# Side-chain recognition between a minibinder and a bacterial GIY-YIG protein

The target was a bacterial GIY-YIG domain-containing protein.

Target sequence: MNEGWQLYIVQTAAGALYTGITTDVTRRVEQHAAGRGARALRGRGPLALVYRCDAGDRAAASRLEYQVKQLSRQQKLRLVAQQPDCLVSWLTQAG

Starting minibinder sequence: MEEFMRLVEAIAAAAERYHRGEASEETARRAREAVRELARLLLSEEFKRKRRFRDVNVRSLAKRARRAGLTEVASQLEELLRRIESQ

Co-folded model of the target and the binder:
């Protein structure tokens, strides 16, 4: 697996939060904005990137993605508000 | 973050209207003002320290504005991107 994976969160106009992983956040966000990305984001209006962090290799990034997707909406809002540099540490210590 | 999302939405909506040929000069004027407000927000100390995503969003909006032919707004966003990247 290749290093350089990042975890990111985008927010839709309606306020929904979408978590993904990629090796190129800028390109992936542009794909989502153009309607060529995740099916869940199509037709959702304007999107904005609201969080990003280094996530290591693909396996590590996939584990983080799963963990973040299990968070409640309020926990995701707190994550976005706090903007942690180390997501692993934040997930271990934050409720 | 609410103000950030509102400004992103306003600029993106203006670009969409311009792309469809449904925009007026008032639409363009409001979009230029929204970019100035966004610049003020993103260059503030609060956003400088708390946000790692400013460049991605500004780049995305600039590309949308350029493709739509909203040229002055695209230029404003490209200048904002340059300022963010120089920090």
């Amino acid at each position: 697996m290749n290093e350089g994976w990042q975890l990111y969160i985008v927010q839709t106009a309606a306020g929904a939060l979408y978590t993904g992983i990629t090796t190129d956040v800028t390109r992936r966000v542009e794909q989502h904005a153009a309607g060529r990305g995740a099916r869940a984001l199509r037709g959702r209006g304007p999107l904005a990137l609201v969080y990003r962090c280094d996530a290591g290799d693909r396996a590590a990034a996939s584990r983080l993605e799963y963990q973040v997707k299990q968070l409640s909406r309020q926990q995701k809002l707190r994550l976005v508000a706090q903007q942690p540099d180390c997501l692993v540490s934040w997930l271990t210590q934050a409720g | 973050m609410e103000e950030f999302m509102r400004l992103v939405e306003a600029i993106a909506a203006a670009a969409e209207r311009y792309h469809r040929g449904e925009a007026s000069e008032e639409t363009a004027r409001r979009a230029r003002e929204a970019v100035r407000e966004l610049a003020r927000l993103l260059l503030s100390e609060e956003f400088k320290r708390k946000r790692r995503f400013r460049d991605v969003n500004v780049r995305s909006l600039a590309k949308r504005a350029r493709r739509a032919g909203l040229t002055e707004v695209a230029s404003q966003l490209e200048e904002l991107l340059r300022r963010i990247e120089s920090q």

All structures and changes in binding described here were predicted by computation, not observed in experiments.

## The contact with target R52

D55E, in helix 3 of the binder, left the predicted hold on the target far looser than that of the starting design, which served as the initial reference. D55 had formed a salt bridge with target R52, whereas the variant could not be placed reliably on the target. Glutamate keeps the charge but adds a methylene group, so charge alone was apparently insufficient here.

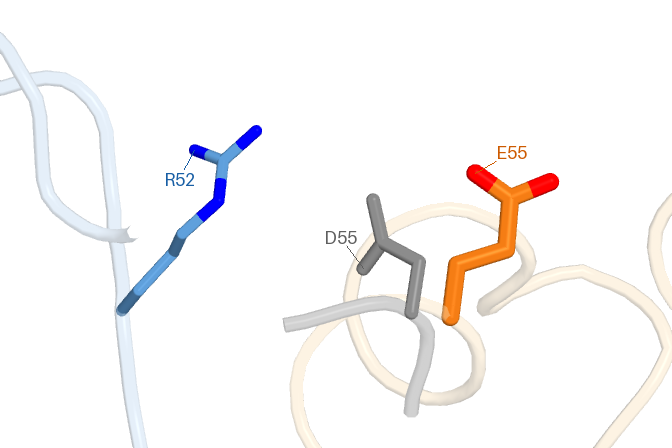
D55E beside target R52, with the old side chain in gray, the new one in orange and the target residue in blue. Dashes in these pictures mark polar contacts in a single prediction; some don't hold up in repeat predictions, and the text doesn't count them.

## Helix 1 and the patch around target P46

The E9S variant was expected to bind about as strongly as the reference and was not kept. In helix 1, E9 had rested against the target loop residues A13 and P46, while the shorter serine only grazed P46. Elsewhere, binder M1 met target V50 and binder K50 met target Q83. Either the glutamate had contributed little, or these gains offset its loss.

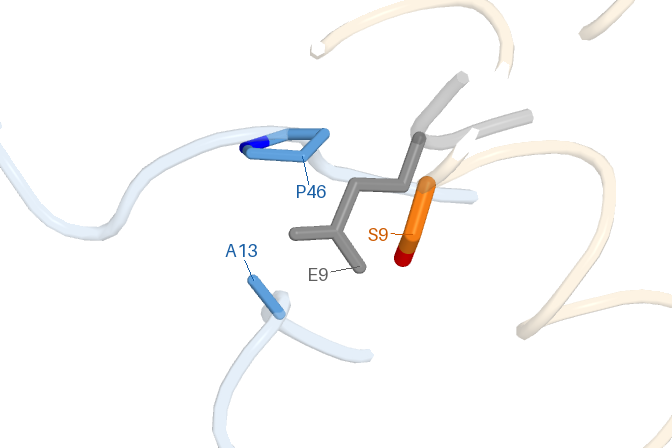
E9S with target A13 and P46.

Applied to the same binder, E9F was predicted to be beneficial for binding. Phenylalanine retained the contacts with target A13 and P46 and extended them to T12, L47 and A48, while binder M1 and M5 both gained contact with target V50. This largely nonpolar patch plausibly suited a broad aromatic ring better than a carboxylate, which is costly to remove from water. The variant became the reference.

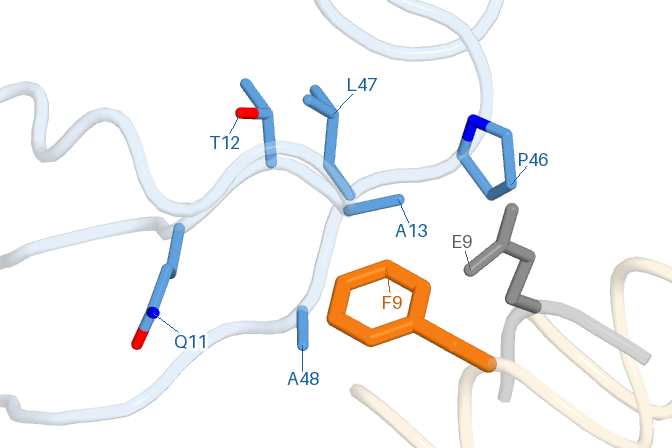
E9F with target Q11, T12, A13, P46, L47 and A48.

## Along helix 3

S60V left the modelled grip on the target about where it had been, and serine was retained. S60 had lacked a consistent partner, whereas valine lay against target E30. Meanwhile, binder M1 lost target V50 and binder R64 lost target P46. A small hydrocarbon beside a charged residue may have offered only enough to balance those losses.

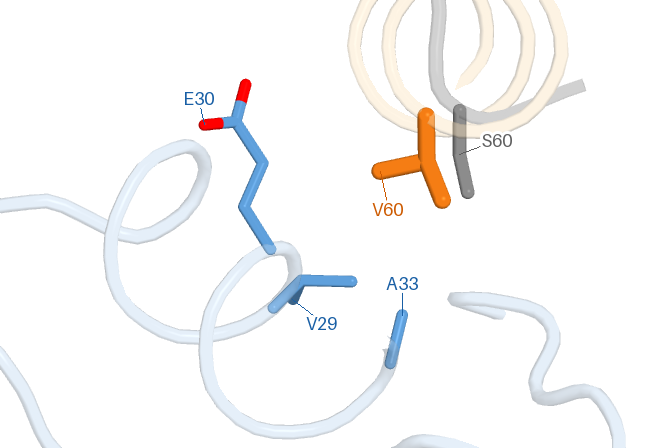
S60V with target V29, E30 and A33.

The R59K variant was predicted to bind less strongly and was set aside. R59 had brushed T26 and E30 on a target helix, and lysine kept only the faint contact with T26. The longer arginine, with its broad guanidinium group, may have carried positive charge closer to E30, although such marginal contacts made this a tentative explanation.

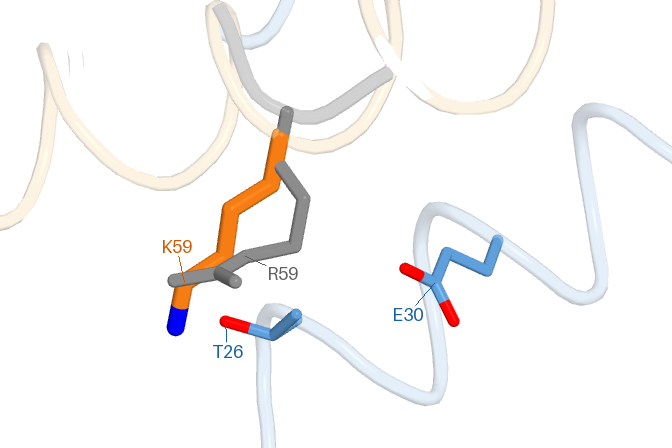
R59K with target T26 and E30.

In the reference binder, N57V was computed to be highly detrimental to binding. N57 had lain against target L49, in a strand, and formed a hydrogen bond to its backbone. With valine, no dependable arrangement of the complex emerged. A valine side chain cannot form hydrogen bonds, which suggested that a polar anchor had been removed. Asparagine stayed.

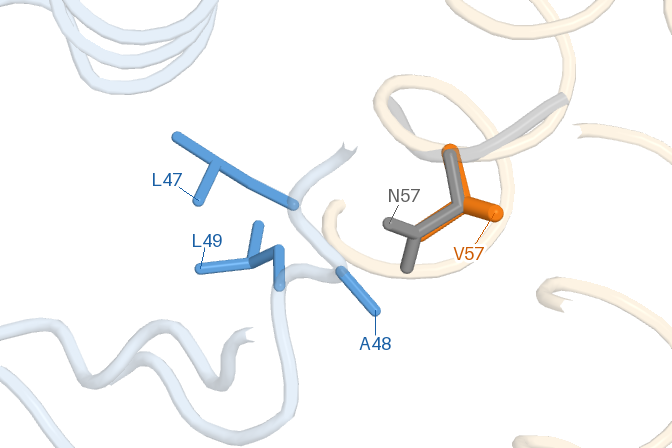
N57V, with the variant laid onto the earlier design's pose, beside target L47, A48 and L49.

R51K left the predicted hold essentially as it was, and the reference stood. R51 had leaned on target Q83, while lysine found no lasting contact with the target. The arginine's contact thus seemed dispensable, at least when the positive charge was preserved.

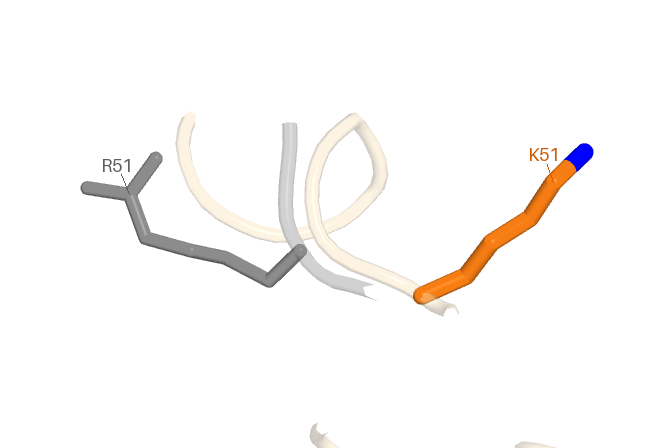
R51K, with the old binder laid onto the new pose and no target residue close enough to be drawn.

## Helix 1 against the target strands

The M5L variant was expected to bind more strongly than the reference. M5 had packed against Q11, A48 and V50 in the target's strands, yet leucine only skimmed the same residues. Contact with target Q83 also passed from binder R51 to K50. The contacts did not explain the improvement, though leucine, being less flexible and well suited to a helix, may have helped to organize the binder. M5L was carried forward with E9F.

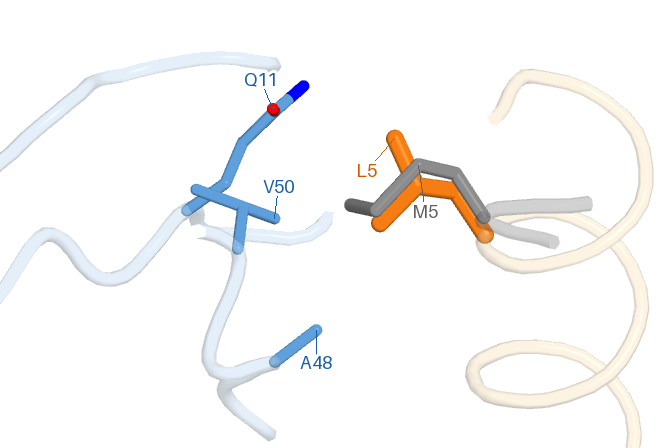
M5L with target Q11, A48 and V50.

## The start of helix 3 and the preceding loop

Applied to this new reference, R52Y was predicted to be detrimental to binding. Binder R52 had lain against the target's own R52, sharing a backbone hydrogen bond with it despite the proximity of two positive charges. Tyrosine preserved the packing and removed the like-charge pairing, but the hydrogen bond disappeared. Relief of the apparent repulsion seemingly did not repay that loss, and arginine was kept.

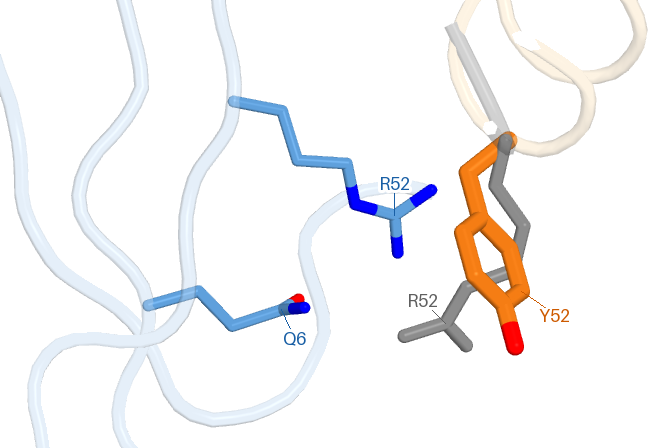
Binder mutation R52Y with target Q6 and R52.

K50Y loosened the computed hold on the target and was not adopted. From this binder loop position, lysine and tyrosine both rested on target Q83, and the close approach of like charges between the two R52 residues vanished in the variant. Neither finding accounted for the decline. A flexible, charged side chain may simply have suited the loop better than a bulky ring.

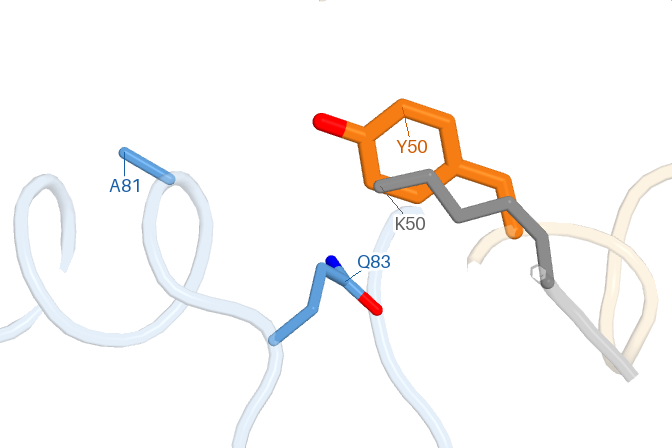
K50Y with target A81 and Q83.

## The target segment from P46 to L49

The F9L variant was predicted to bind far less strongly than the reference. Leucine still reached target A13, P46 and L47, but gave up the ring's contacts with T12 and A48. Binder R64 also lost target P46. New contacts from binder L5, V8 and R52, to target Q11, A48 and C53 respectively, did not compensate. The patch appeared to reward the breadth and flat shape of phenylalanine beyond hydrophobicity alone.

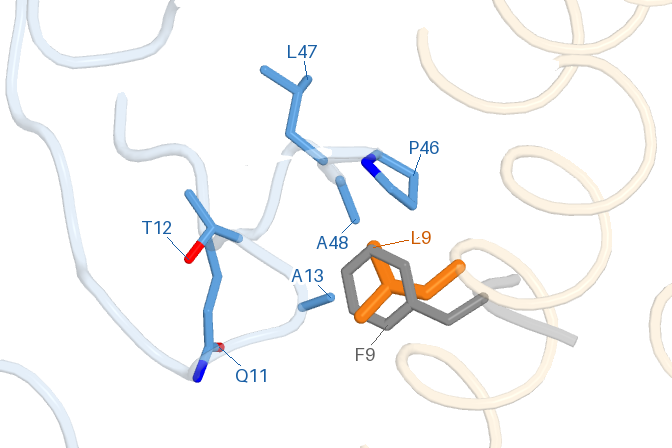
F9L with target Q11, T12, A13, P46, L47 and A48.

Introduced into the same reference, F9N was modelled as strongly detrimental to binding. Of the surface that phenylalanine had covered, asparagine made only glancing contact with target A13 and P46, and binder R64 again parted from P46. A short polar amide was presumably a poor cover for these nonpolar groups. F9 remained in place.

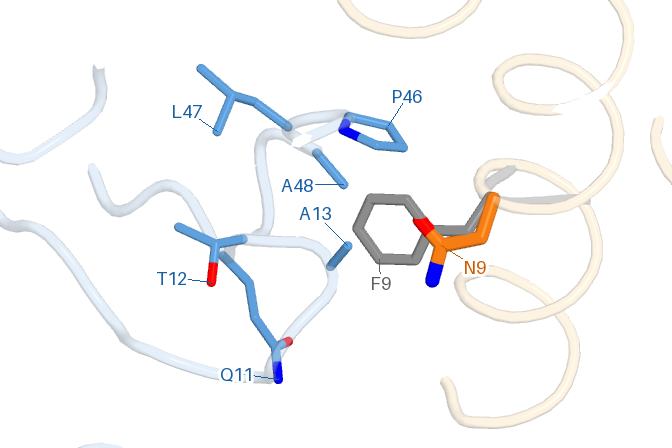
F9N with target Q11, T12, A13, P46, L47 and A48.

N57Q left the predicted grip much weaker and was discarded. Glutamine preserved the hydrogen bond to the backbone of target L49 but no longer packed against that residue, and binder R64 lost target P46. Contacts did appear between binder V8 and target A48 and between binder V56 and target V25, along with a salt bridge from binder D55 to target R52. Together with N57V, the result suggested that the site needed an amide short enough to bond and pack at once.

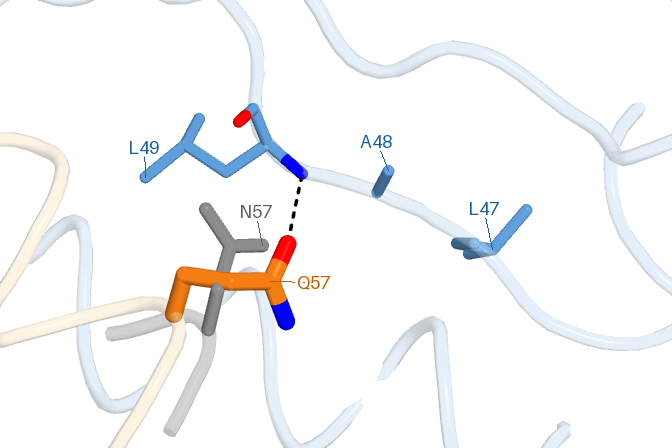
N57Q with target L47, A48 and L49.

## The binder's amino terminus

The M1L variant was expected to bind much less strongly, so methionine was retained. M1 had nestled against target V80, which the shorter, branched leucine scarcely reached. Methionine's length and flexibility may have mattered here, although the change in contact was small for so large an effect. The same substitution had been favored at position 5, illustrating how much a conservative mutation depends on its surroundings.

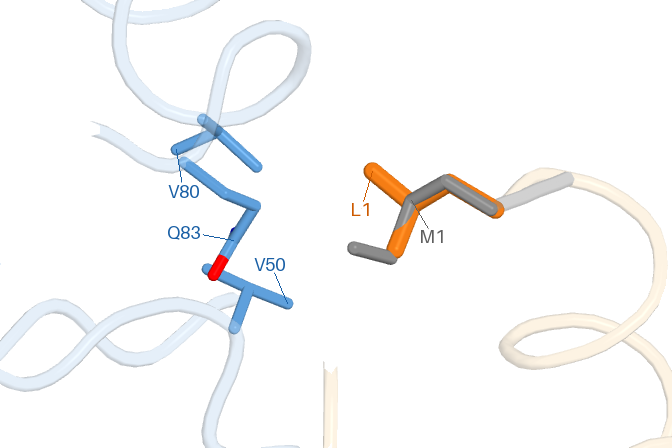
M1L with target V50, V80 and Q83.

## Helix 3 and the target strand from L49 to R52

Applied to the reference, D55P was predicted to be severely detrimental to binding. D55 had been only lightly in touch with target R52 in this design. Proline made no persistent contact, and the binder sat differently on the target. Because proline lacks a backbone amide hydrogen and restricts the chain's geometry, it may have distorted helix 3 as well as removing the negative charge. Aspartate was kept.

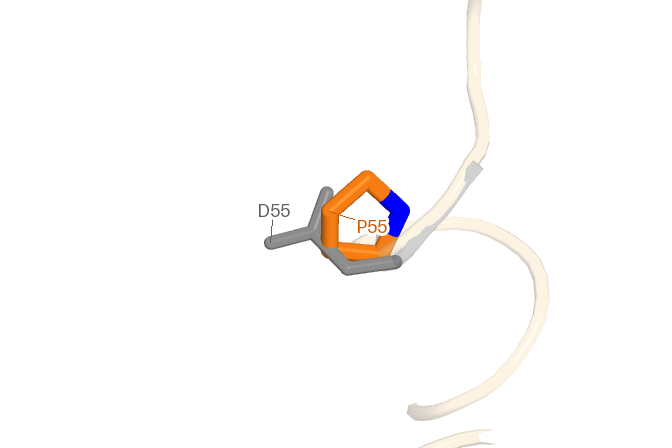
D55P, with the old binder laid onto the new pose and no target residue near enough to be shown.

F53L left the modelled hold tighter than that of the reference. F53 had lain on target L49 and V50, and leucine added Y51 and R52 along the same strand. Binder R49 gained a hydrogen bond to the backbone of target Q82, binder D55 regained its salt bridge with target R52, and the charges of the two R52 residues were no longer close. The smaller side chain may have let helix 3 settle more snugly along the strand. The mutation was kept.

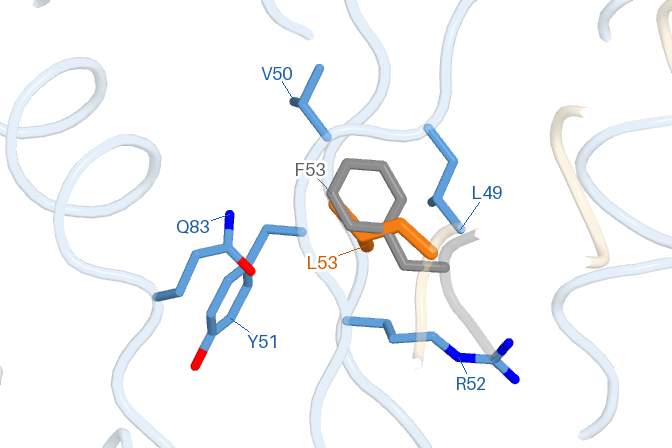
F53L with target L49, V50, Y51, R52 and Q83.

## The interface as a whole

The best design combined M5L, E9F and F53L. It was predicted to bind far better than the starting design, and its interface was modelled with confidence.

Final sequence: MEEFLRLVFAIAAAAERYHRGEASEETARRAREAVRELARLLLSEEFKRKRRLRDVNVRSLAKRARRAGLTEVASQLEELLRRIESQ

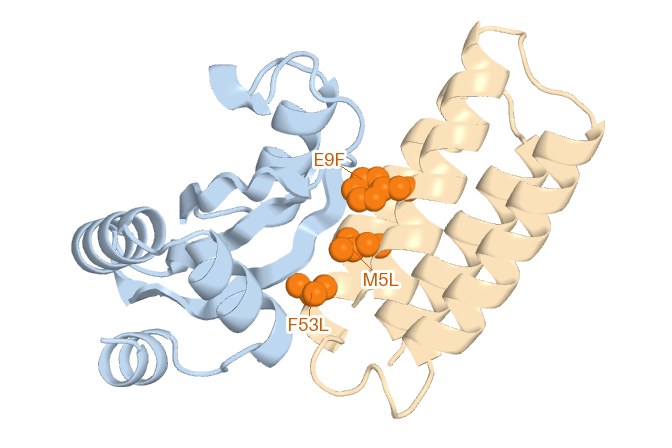
The final complex, with the target in pale blue, the binder in pale orange and the side chains changed by M5L, E9F and F53L as orange spheres.

The predictions favored a binder built around the target segment from P46 to R52. It called for a broad aromatic ring at binder position 9 to cover target T12, A13 and P46 to A48, leucine at 53 to follow the strand, and asparagine at 57 to bond to the backbone of target L49. Aspartate at binder position 55 paired with target R52, while arginine at 52 supplied backbone hydrogen bonds and a salt bridge to target D85. Methionine was preferred at binder position 1, leucine at 5, lysine at 50 and arginine at 59. Binder V56, against target T26, V29 and L49, and binder K63, paired with target E30, also belonged to the interface but were never varied.

Binder positions 51 and 60 tolerated the mutations tried. The predictions argued against smaller or polar replacements for F9, proline at 55, valine at 57 and tyrosine at 50 or 52, and against lengthening D55 or N57 by even one methylene group.